User: What surface does the binder cover on this target, a nucleotidyltransferase domain-containing protein from Beutenbergiaceae?

Target sequence: MEGDLLRIGRHRATLAEVEETFVYRAPFVHERKVLWEAFSVYRSLIGRYLPSVRYWINGGFATHKAWAPPDDIDVCVIAPPADYEAAGPVLFDLFTDTGPPRVQPMSGLVDAFPMPGGLKEDGAYWYDLWSQVRGADGNRDYSRSKGFLEVMPDEHQ

Starting minibinder sequence: MSAEALREARRELGEVAREIKEVEREVEDPIERDKRLGQLFFRFMKIAGIYGFTFQEAVEHAAEFLGISVEEAREQIRYYVFKVPRN

Here is the predicted structure of the unmutated complex.
Amino acid sequence: MEGDLLRIGRHRATLAEVEETFVYRAPFVHERKVLWEAFSVYRSLIGRYLPSVRYWINGGFATHKAWAPPDDIDVCVIAPPADYEAAGPVLFDLFTDTGPPRVQPMSGLVDAFPMPGGLKEDGAYWYDLWSQVRGADGNRDYSRSKGFLEVMPDEHQ
Amino acid sequence: MSAEALREARRELGEVAREIKEVEREVEDPIERDKRLGQLFFRFMKIAGIYGFTFQEAVEHAAEFLGISVEEAREQIRYYVFKVPRN
Repeated sequence: MEGDLLRIGRHRATLAEVEETFVYRAPFVHERKVLWEAFSVYRSLIGRYLPSVRYWINGGFATHKAWAPPDDIDVCVIAPPADYEAAGPVLFDLFTDTGPPRVQPMSGLVDAFPMPGGLKEDGAYWYDLWSQVRGADGNRDYSRSKGFLEVMPDEHQ
Repeated sequence: MSAEALREARRELGEVAREIKEVEREVEDPIERDKRLGQLFFRFMKIAGIYGFTFQEAVEHAAEFLGISVEEAREQIRYYVFKVPRN
């Protein structure tokens, strides 16, 4: 962390490392724990359909901002295109509908988007978007860039 | 799926496809058009999921309602829903 933001780039972390850094060692521990538990349930639901799933995590959750708690945990759900096709359209109940109206999974606690195929060709949109910084007023801060998280498997797996 | 459920599914999907064609025709700003089409293609897929279609069935219905090939419908879904860049 540099100040309240990750340095620019994709930061690899296990689930345990993310939880330690962005729940227990971050401002608003109680609110962040609720989001983390919602994400835990979310991963179980996704896992029924996407056996080889990975996650990128971004948004206010992936910061140590101290002026307000994060409202949700922002994720990209990374899996092979064939797995998305095999899961079928029923999976889209587990992704954010940007609306109008906007509807997010887990009663709004998880903001989730599909990303078949991974970073290079399919992730350029999300990589660029998730490097942007937004200030307390909600507007983009063009003077700063930030990183986001890539969730890695637990070492004991 | 019952014949009644299929008719309702097709009515709902047809309405979304009509909106897709309307946005393609009437929205001049390419950034706003892509945003609106992304929202509409996502809604198309969500409806298909509610009614239990497979991915292939959803693509086939999109092709039918939009008047395009199955290959073209699949490419549009890849682009607008999955954010797969075109070459």

Reply: It covers a hydrophobic patch formed by the target's Tyr84, Pro89, Phe92, Phe95, Pro114 and Pro116, bordered by the acidic Glu85 and Asp97. The binder meets it with its second, third and fourth helices and its C-terminal tail. All structures and binding changes here are computed predictions, not experimental observations.

User: Taking the starting design as the baseline, does R74E compromise recognition of the target?

Reply: Yes, recognition is predicted to suffer. Arg74, on the binder's fourth helix, forms a salt bridge with the target's Glu85. Glutamate puts a negative charge beside that same carboxylate, probably turning attraction into repulsion. The baseline keeps arginine.

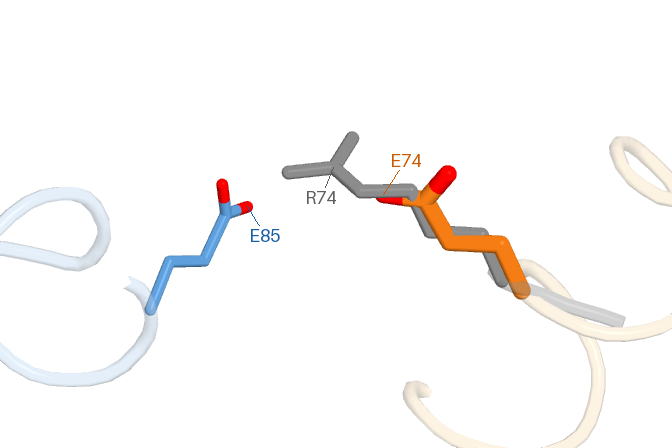
R74E beside the target's Glu85, with the old side chain in gray, the new one in orange and target residues in blue. Only one of the repeated predictions is pictured each time, with dashes for its possible hydrogen bonds; only those that persist from model to model count as bonds in the text.

User: Which direction does binding move with I68V?

Reply: Upward, in the prediction. Position 68 lies in a binder loop, and neither isoleucine nor the smaller valine makes lasting contact with the target, so the contacts do not explain the gain. This variant becomes the baseline.

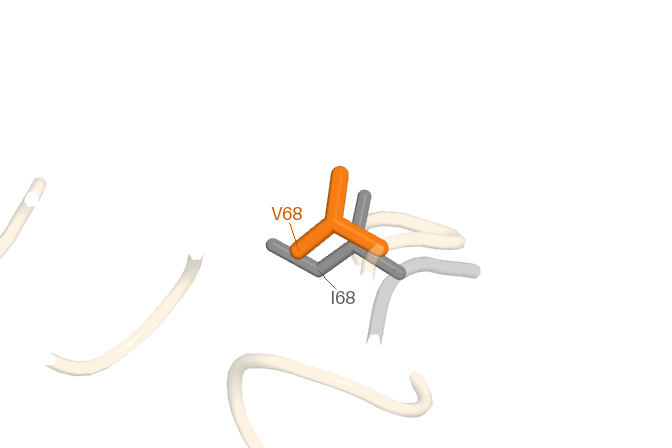
I68V, with no target residue near enough to be drawn.

User: Could K83Y weaken the interaction with the target?

Reply: Yes, it is predicted to weaken it. In the binder's tail, Lys83 lies against the target's Tyr125 and Trp126, whereas tyrosine rests on Asp122. The binder's Pro85 moves from the target's Glu121 to Tyr125, and its Lys46 gains packing against Phe92 and Asp97. These new contacts apparently fail to repay what is lost with this tail, and the edit is dropped.

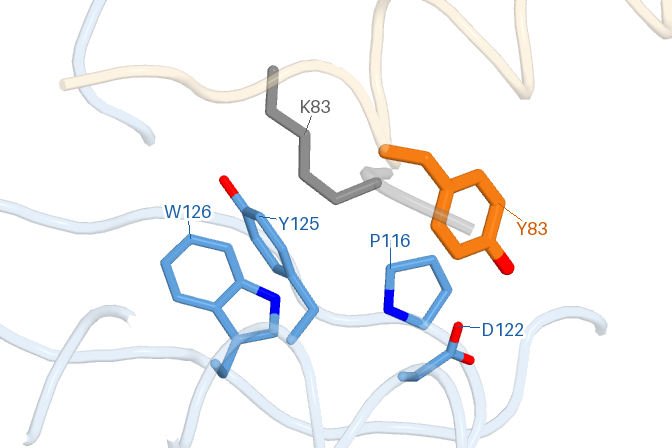
K83Y with the target's Pro116, Asp122, Tyr125 and Trp126.

User: Would you rate P85D as positive, negative or null for affinity?

Reply: Negative, most likely. The binder's Pro85, also in the tail, sits against the target's Glu121, which aspartate only grazes. The binder's Gln39 gains packing on the target's Gly99, but its Lys83 leaves Tyr125. Removing proline's rigid ring may loosen this version of the tail. The baseline stands.

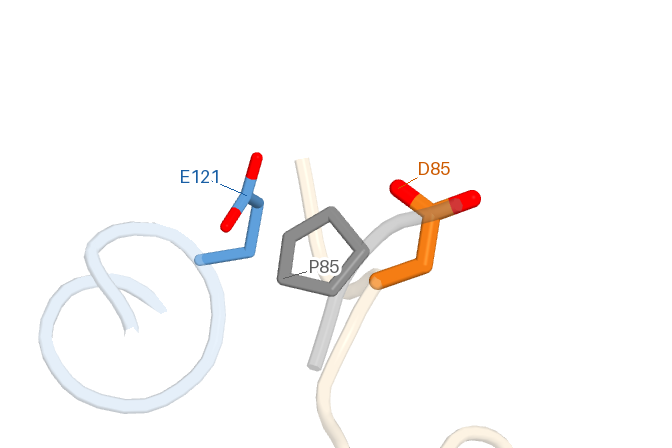
P85D near the target's Glu121.

User: Does E8R/P30E/F42V/K83Y compromise recognition?

Reply: Yes, severely, according to the prediction, and the binder shifts on the target. Phe42, on the binder's second helix, nestles against the target's Phe92, Phe95, Thr96 and Asp97, while valine keeps no stable contact. The binder's Tyr83 settles on the target's Pro116 instead of Tyr125 and Trp126, and its Lys46 trades the salt bridge to Asp97 for packing and a hydrogen bond to the backbone of Phe92. Binder positions 8 and 30 are clear of the target before and after.

Losing the ring at 42 is a plausible cause, though the combination cannot establish that. None of these edits is kept.

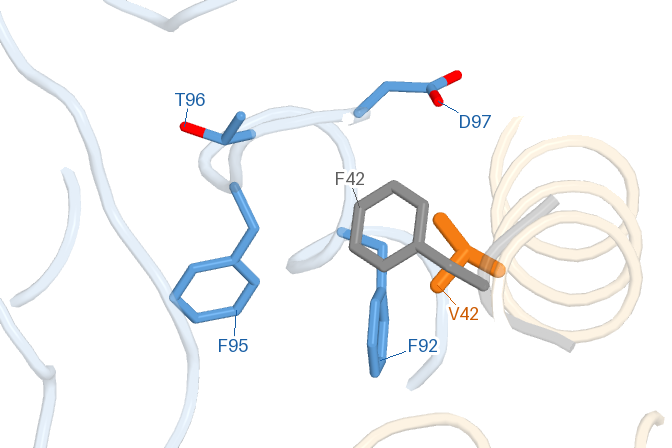
F42V with the target's Phe92, Phe95, Thr96 and Asp97.

User: Which way does binding move with F55W?

Reply: Nowhere; predicted binding stays about flat. Phe55, on the binder's third helix, leans on the target's Glu85, and the larger tryptophan also reaches Gly88 and Phe92. However, the binder's Arg43 and Arg74 lose their salt bridges to the target's Asp97 and Glu85, respectively, which may cancel the extra packing. The baseline retains phenylalanine.

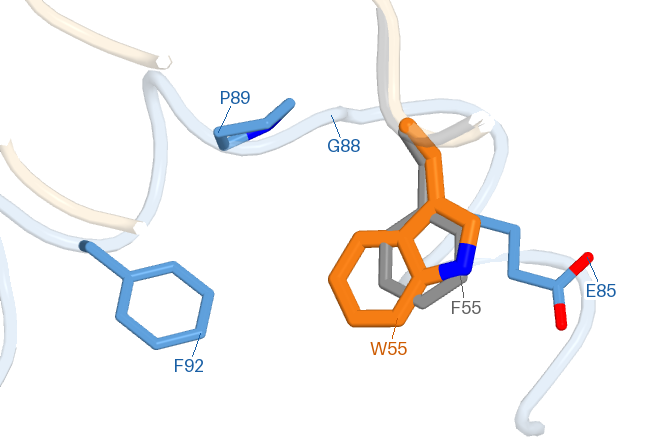
F55W with the target's Glu85, Gly88, Pro89 and Phe92.

User: Could F55M weaken the interaction?

Reply: Unlikely; it is predicted to strengthen it. Methionine preserves the contact with the target's Glu85 and extends to Gly88 and Pro89. Glycine has no side chain, and a flexible hydrophobic chain may fit well into the space it leaves without disrupting nearby salt bridges. Elsewhere, the binder's Gln39 gains packing on the target's Gly99, while its Pro85 loses packing on Glu121. Met55 joins Val68 in the baseline.

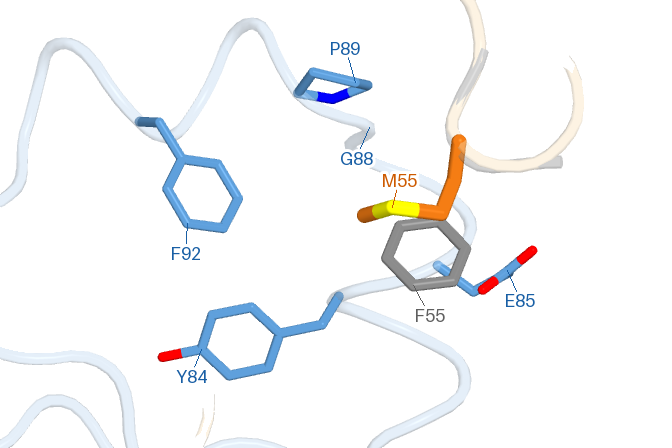
F55M with the target's Tyr84, Glu85, Gly88, Pro89 and Phe92.

User: Is F42Y positive, negative or null for affinity?

Reply: Strongly negative, most likely. Tyrosine still meets the target's Phe92 and picks up Pro114, but gives up phenylalanine's contacts with Phe95, Thr96 and Asp97. Only a hydroxyl has been added, which suggests a snug site with little room or no suitable partner for a polar tip. Phe42 stays in the binder.

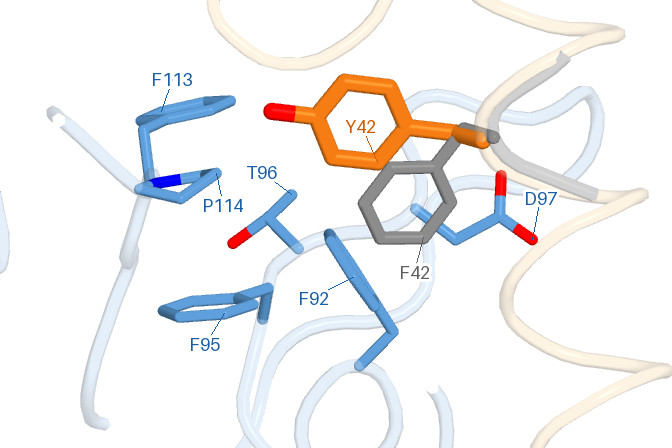
F42Y with the target's Phe92, Phe95, Thr96, Asp97, Phe113 and Pro114.

User: Does Q39L/M45E/M55N/R74H compromise recognition?

Reply: Yes, predicted recognition falls sharply, and the binder cannot be placed reliably, so the new contacts are unknown. In the baseline, the binder's Gln39 hydrogen-bonds to the backbone of the target's Gly99, Met45 covers Pro89 and Phe92, Met55 covers Glu85, Gly88 and Pro89, and Arg74 pairs with Glu85.

Leucine's side chain cannot hydrogen-bond, histidine is usually uncharged, and glutamate and asparagine are polar substitutes for methionine. Any of these could contribute, and the whole set is discarded.

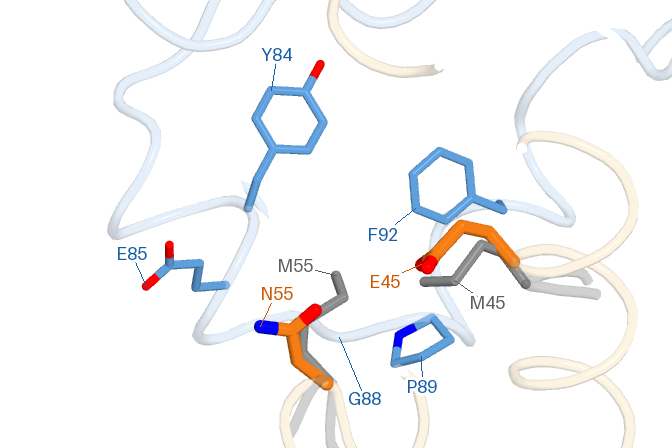
M55N and M45E with the target's Tyr84, Glu85, Gly88, Pro89 and Phe92.

User: Which direction does binding take with F82L?

Reply: Steeply downward, in the prediction. Phe82, on the binder's fourth helix, spans the target's Tyr84, Phe92, Pro114 and Pro116. Leucine reaches only Phe92 and Pro116, and the binder's Lys83 also slips off the target's Tyr125. Being hydrophobic seems insufficient here, perhaps because a flat ring fits better among aromatics and prolines. The baseline is unchanged.

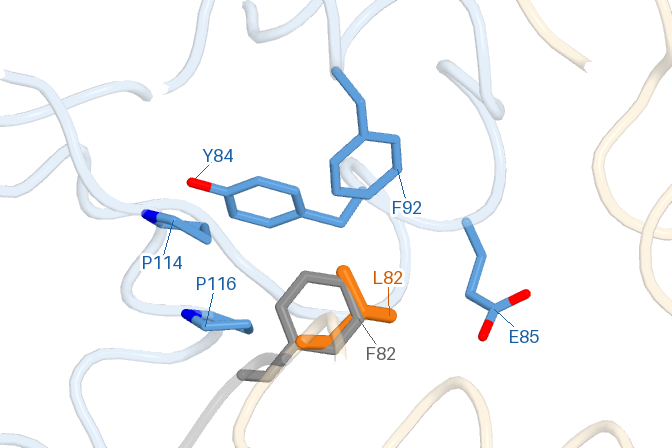
F82L with the target's Tyr84, Glu85, Phe92, Pro114 and Pro116.

User: Could T54S weaken the interaction?

Reply: Unlikely; predicted binding stays similar. Thr54, in the loop before the binder's third helix, only brushes the target's Pro89, and so does serine. The methyl group that is removed seems to contribute little. The baseline keeps threonine.

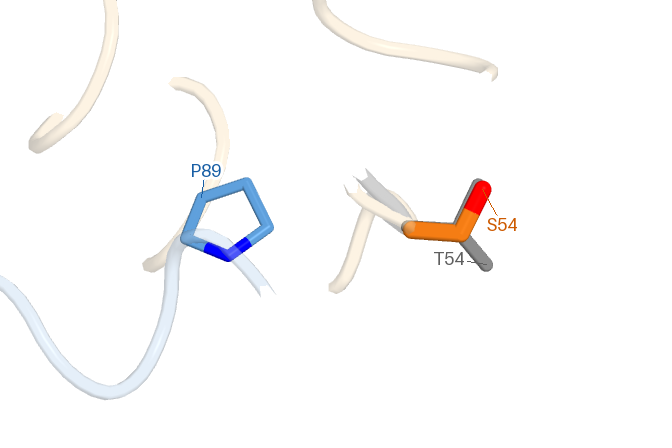
T54S near the target's Pro89.

User: How would you rate K46R/T54F/R74H/V81L for affinity?

Reply: Very negative, most likely. On the binder's second helix, Arg46 keeps lysine's salt bridge to the target's Asp97, adds one to Asp93 and packs against Phe92 and Asp97. The binder's His74 offers the target's Glu85 a hydrogen bond in place of a salt bridge. Its Phe54 still only skims Pro89, and its Leu81 meets Phe92 as valine does.

Elsewhere, the binder's Arg78 and Phe82 engage the target's Glu85, and Arg43 bonds to the backbone of Gly99, but Gln39 loses Gly99 and Phe82 loses Pro114. Bulkier side chains may disturb the central fit despite the new salt bridges, although no single edit can be blamed. None carries forward.

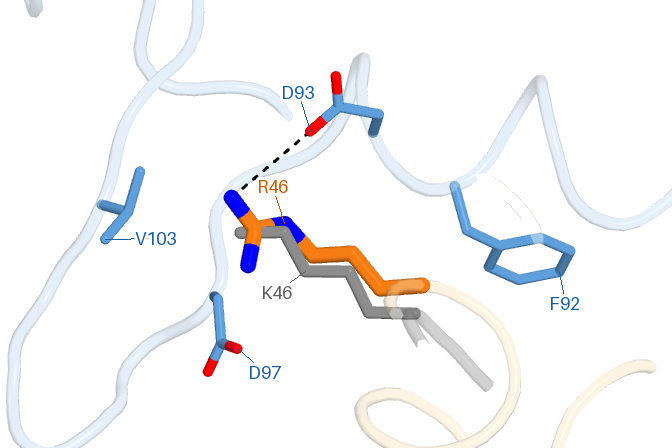
K46R with the target's Phe92, Asp93, Asp97 and Val103.

User: Does V81R compromise recognition?

Reply: Yes, the predicted loss is large. Val81, on the binder's fourth helix, rests against the target's Phe92. Arginine keeps that contact and adds a salt bridge to Glu85, while the binder's Lys83 loses the target's Tyr125. Fitting a long, charged side chain against the hydrophobic patch probably costs more than the salt bridge returns. Valine remains.

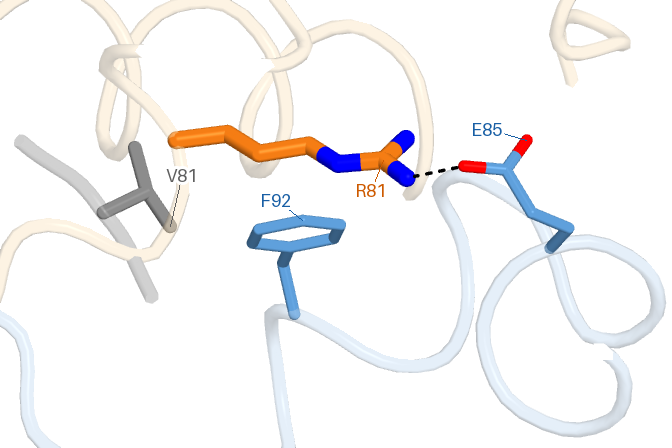
V81R with the target's Glu85 and Phe92.

User: Which way does binding move with M55W/K83Y/P85D/N87D?

Reply: Upward, the prediction says. The binder's Trp55 retains methionine's contacts and adds the target's Tyr84 and Phe92. In the tail, Tyr83 leaves the target's Tyr125 for Pro116 and Asp122, hydrogen-bonding to the latter, and Asp85 lies against Leu129 where proline had grazed Glu121. The binder's Asn87 has no lasting contact, but Asp87 packs against the target's Thr98 and Phe113 and forms a salt bridge with Arg102, despite the like charge of nearby Asp111.

The binder's Arg86 also bonds to the backbone of the target's Thr96, its Phe82 gains Pro81, and its Arg78 replaces Arg74 as the partner of Glu85, while Gln39 lets go of Gly99.

On earlier baselines, tryptophan at 55 is neutral, and K83Y and P85D are each unfavorable alone. The tail edits may work together in a new arrangement, but none can take sole credit. The full set enters the baseline.

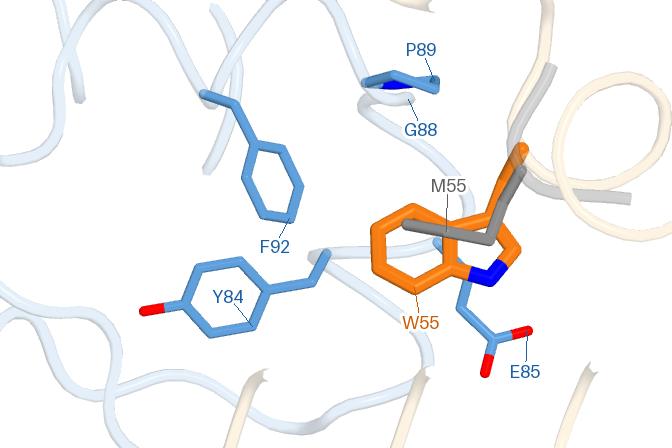
M55W with the target's Tyr84, Glu85, Gly88, Pro89 and Phe92.

User: Could D87Y weaken the interaction?

Reply: Yes, it likely weakens it in the model. Tyrosine at the binder's last position keeps the target's Phe113 but loses Thr98 and the salt bridge to Arg102. The binder's Arg86 picks up Thr98, while its Arg43 loses the salt bridge to the target's Asp97 and its Phe82 loses Pro81. Pairing with Arg102 appears to outweigh any repulsion from Asp111, so the baseline keeps aspartate.

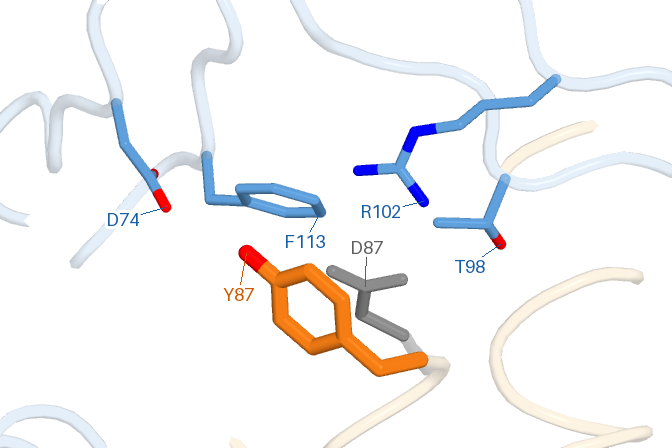
D87Y with the target's Asp74, Thr98, Arg102 and Phe113.

User: Is R43T/R78K/F82W/D87Y positive, negative or null for affinity?

Reply: Heavily negative, most likely, and the binder adopts a different pose. Its salt bridges from positions 43, 78 and 87 to the target's Asp97, Glu85 and Arg102 disappear, and the replacements merely graze Thr98, Tyr125 and Arg102, respectively. The binder's Trp82 abandons the target's Pro81, Tyr84, Pro114 and Pro116, instead hydrogen-bonding to Gln132 and lying against Arg140. An oversized ring and lost charge pairs could both be responsible. The baseline holds.

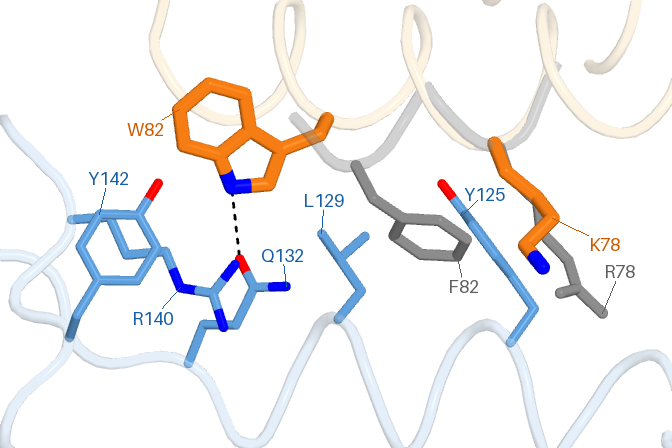
F82W and R78K, with the old binder laid onto the new pose, beside the target's Tyr125, Leu129, Gln132, Arg140 and Tyr142.

User: Does F82Y compromise recognition?

Reply: Yes, predicted recognition declines. Tyrosine holds on to the target's Pro114 and Pro116 but loses Pro81 and Tyr84. The binder's Trp55 also comes off Tyr84, and its Tyr83 off Pro116. The hydroxyl may push the ring out of its preferred seat and unsettle neighboring contacts. Phenylalanine is retained.

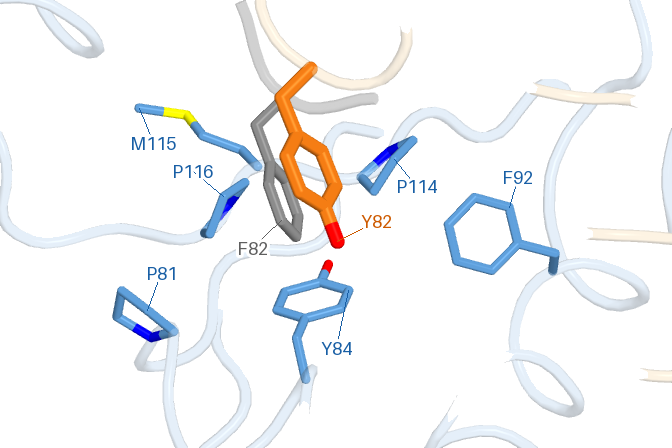
F82Y with the target's Pro81, Tyr84, Phe92, Pro114, Met115 and Pro116.

User: Which design comes out best overall?

Reply: The one carrying F55W/I68V/K83Y/P85D/N87D relative to the start. It is predicted to bind far better than the starting design, with a confidently modelled interface.

Final sequence: MSAEALREARRELGEVAREIKEVEREVEDPIERDKRLGQLFFRFMKIAGIYGFTWQEAVEHAAEFLGVSVEEAREQIRYYVFYVDRD

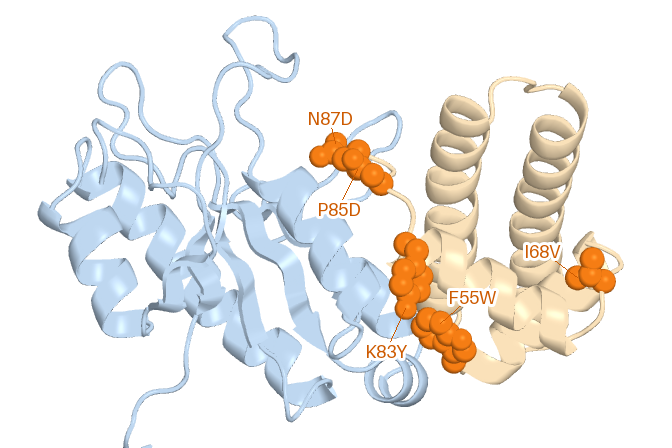
The final complex, with the target in pale blue, the binder in pale orange and side chains that differ from the start as orange spheres.

User: What does this target want from a binder?

Reply: The predictions favor a closely fitted hydrophobic center. That means phenylalanine at binder position 42, against the target's Phe92 and Phe95, and at 82, against Tyr84, Pro114 and Pro116. The binder's compact Val81 and its Met45 also cover Phe92, though Met45 is never changed alone. Position 55 suits methionine or, with the revised tail, tryptophan over the target's Gly88 and Pro89.

At the rim, they favor complementary charges: the binder's Arg43 and Lys46 toward the target's Asp97, arginine at 74 or 78 toward Glu85, and Asp87 toward Arg102. Tyr83 and Asp85 are favored only as part of the combined variant, and the benefit of Val68 remains unexplained.

The predictions argue against adding a hydroxyl to either central phenylalanine or shrinking it, placing an acid opposite the target's Glu85, and putting arginine at binder position 81, even though it gains a salt bridge.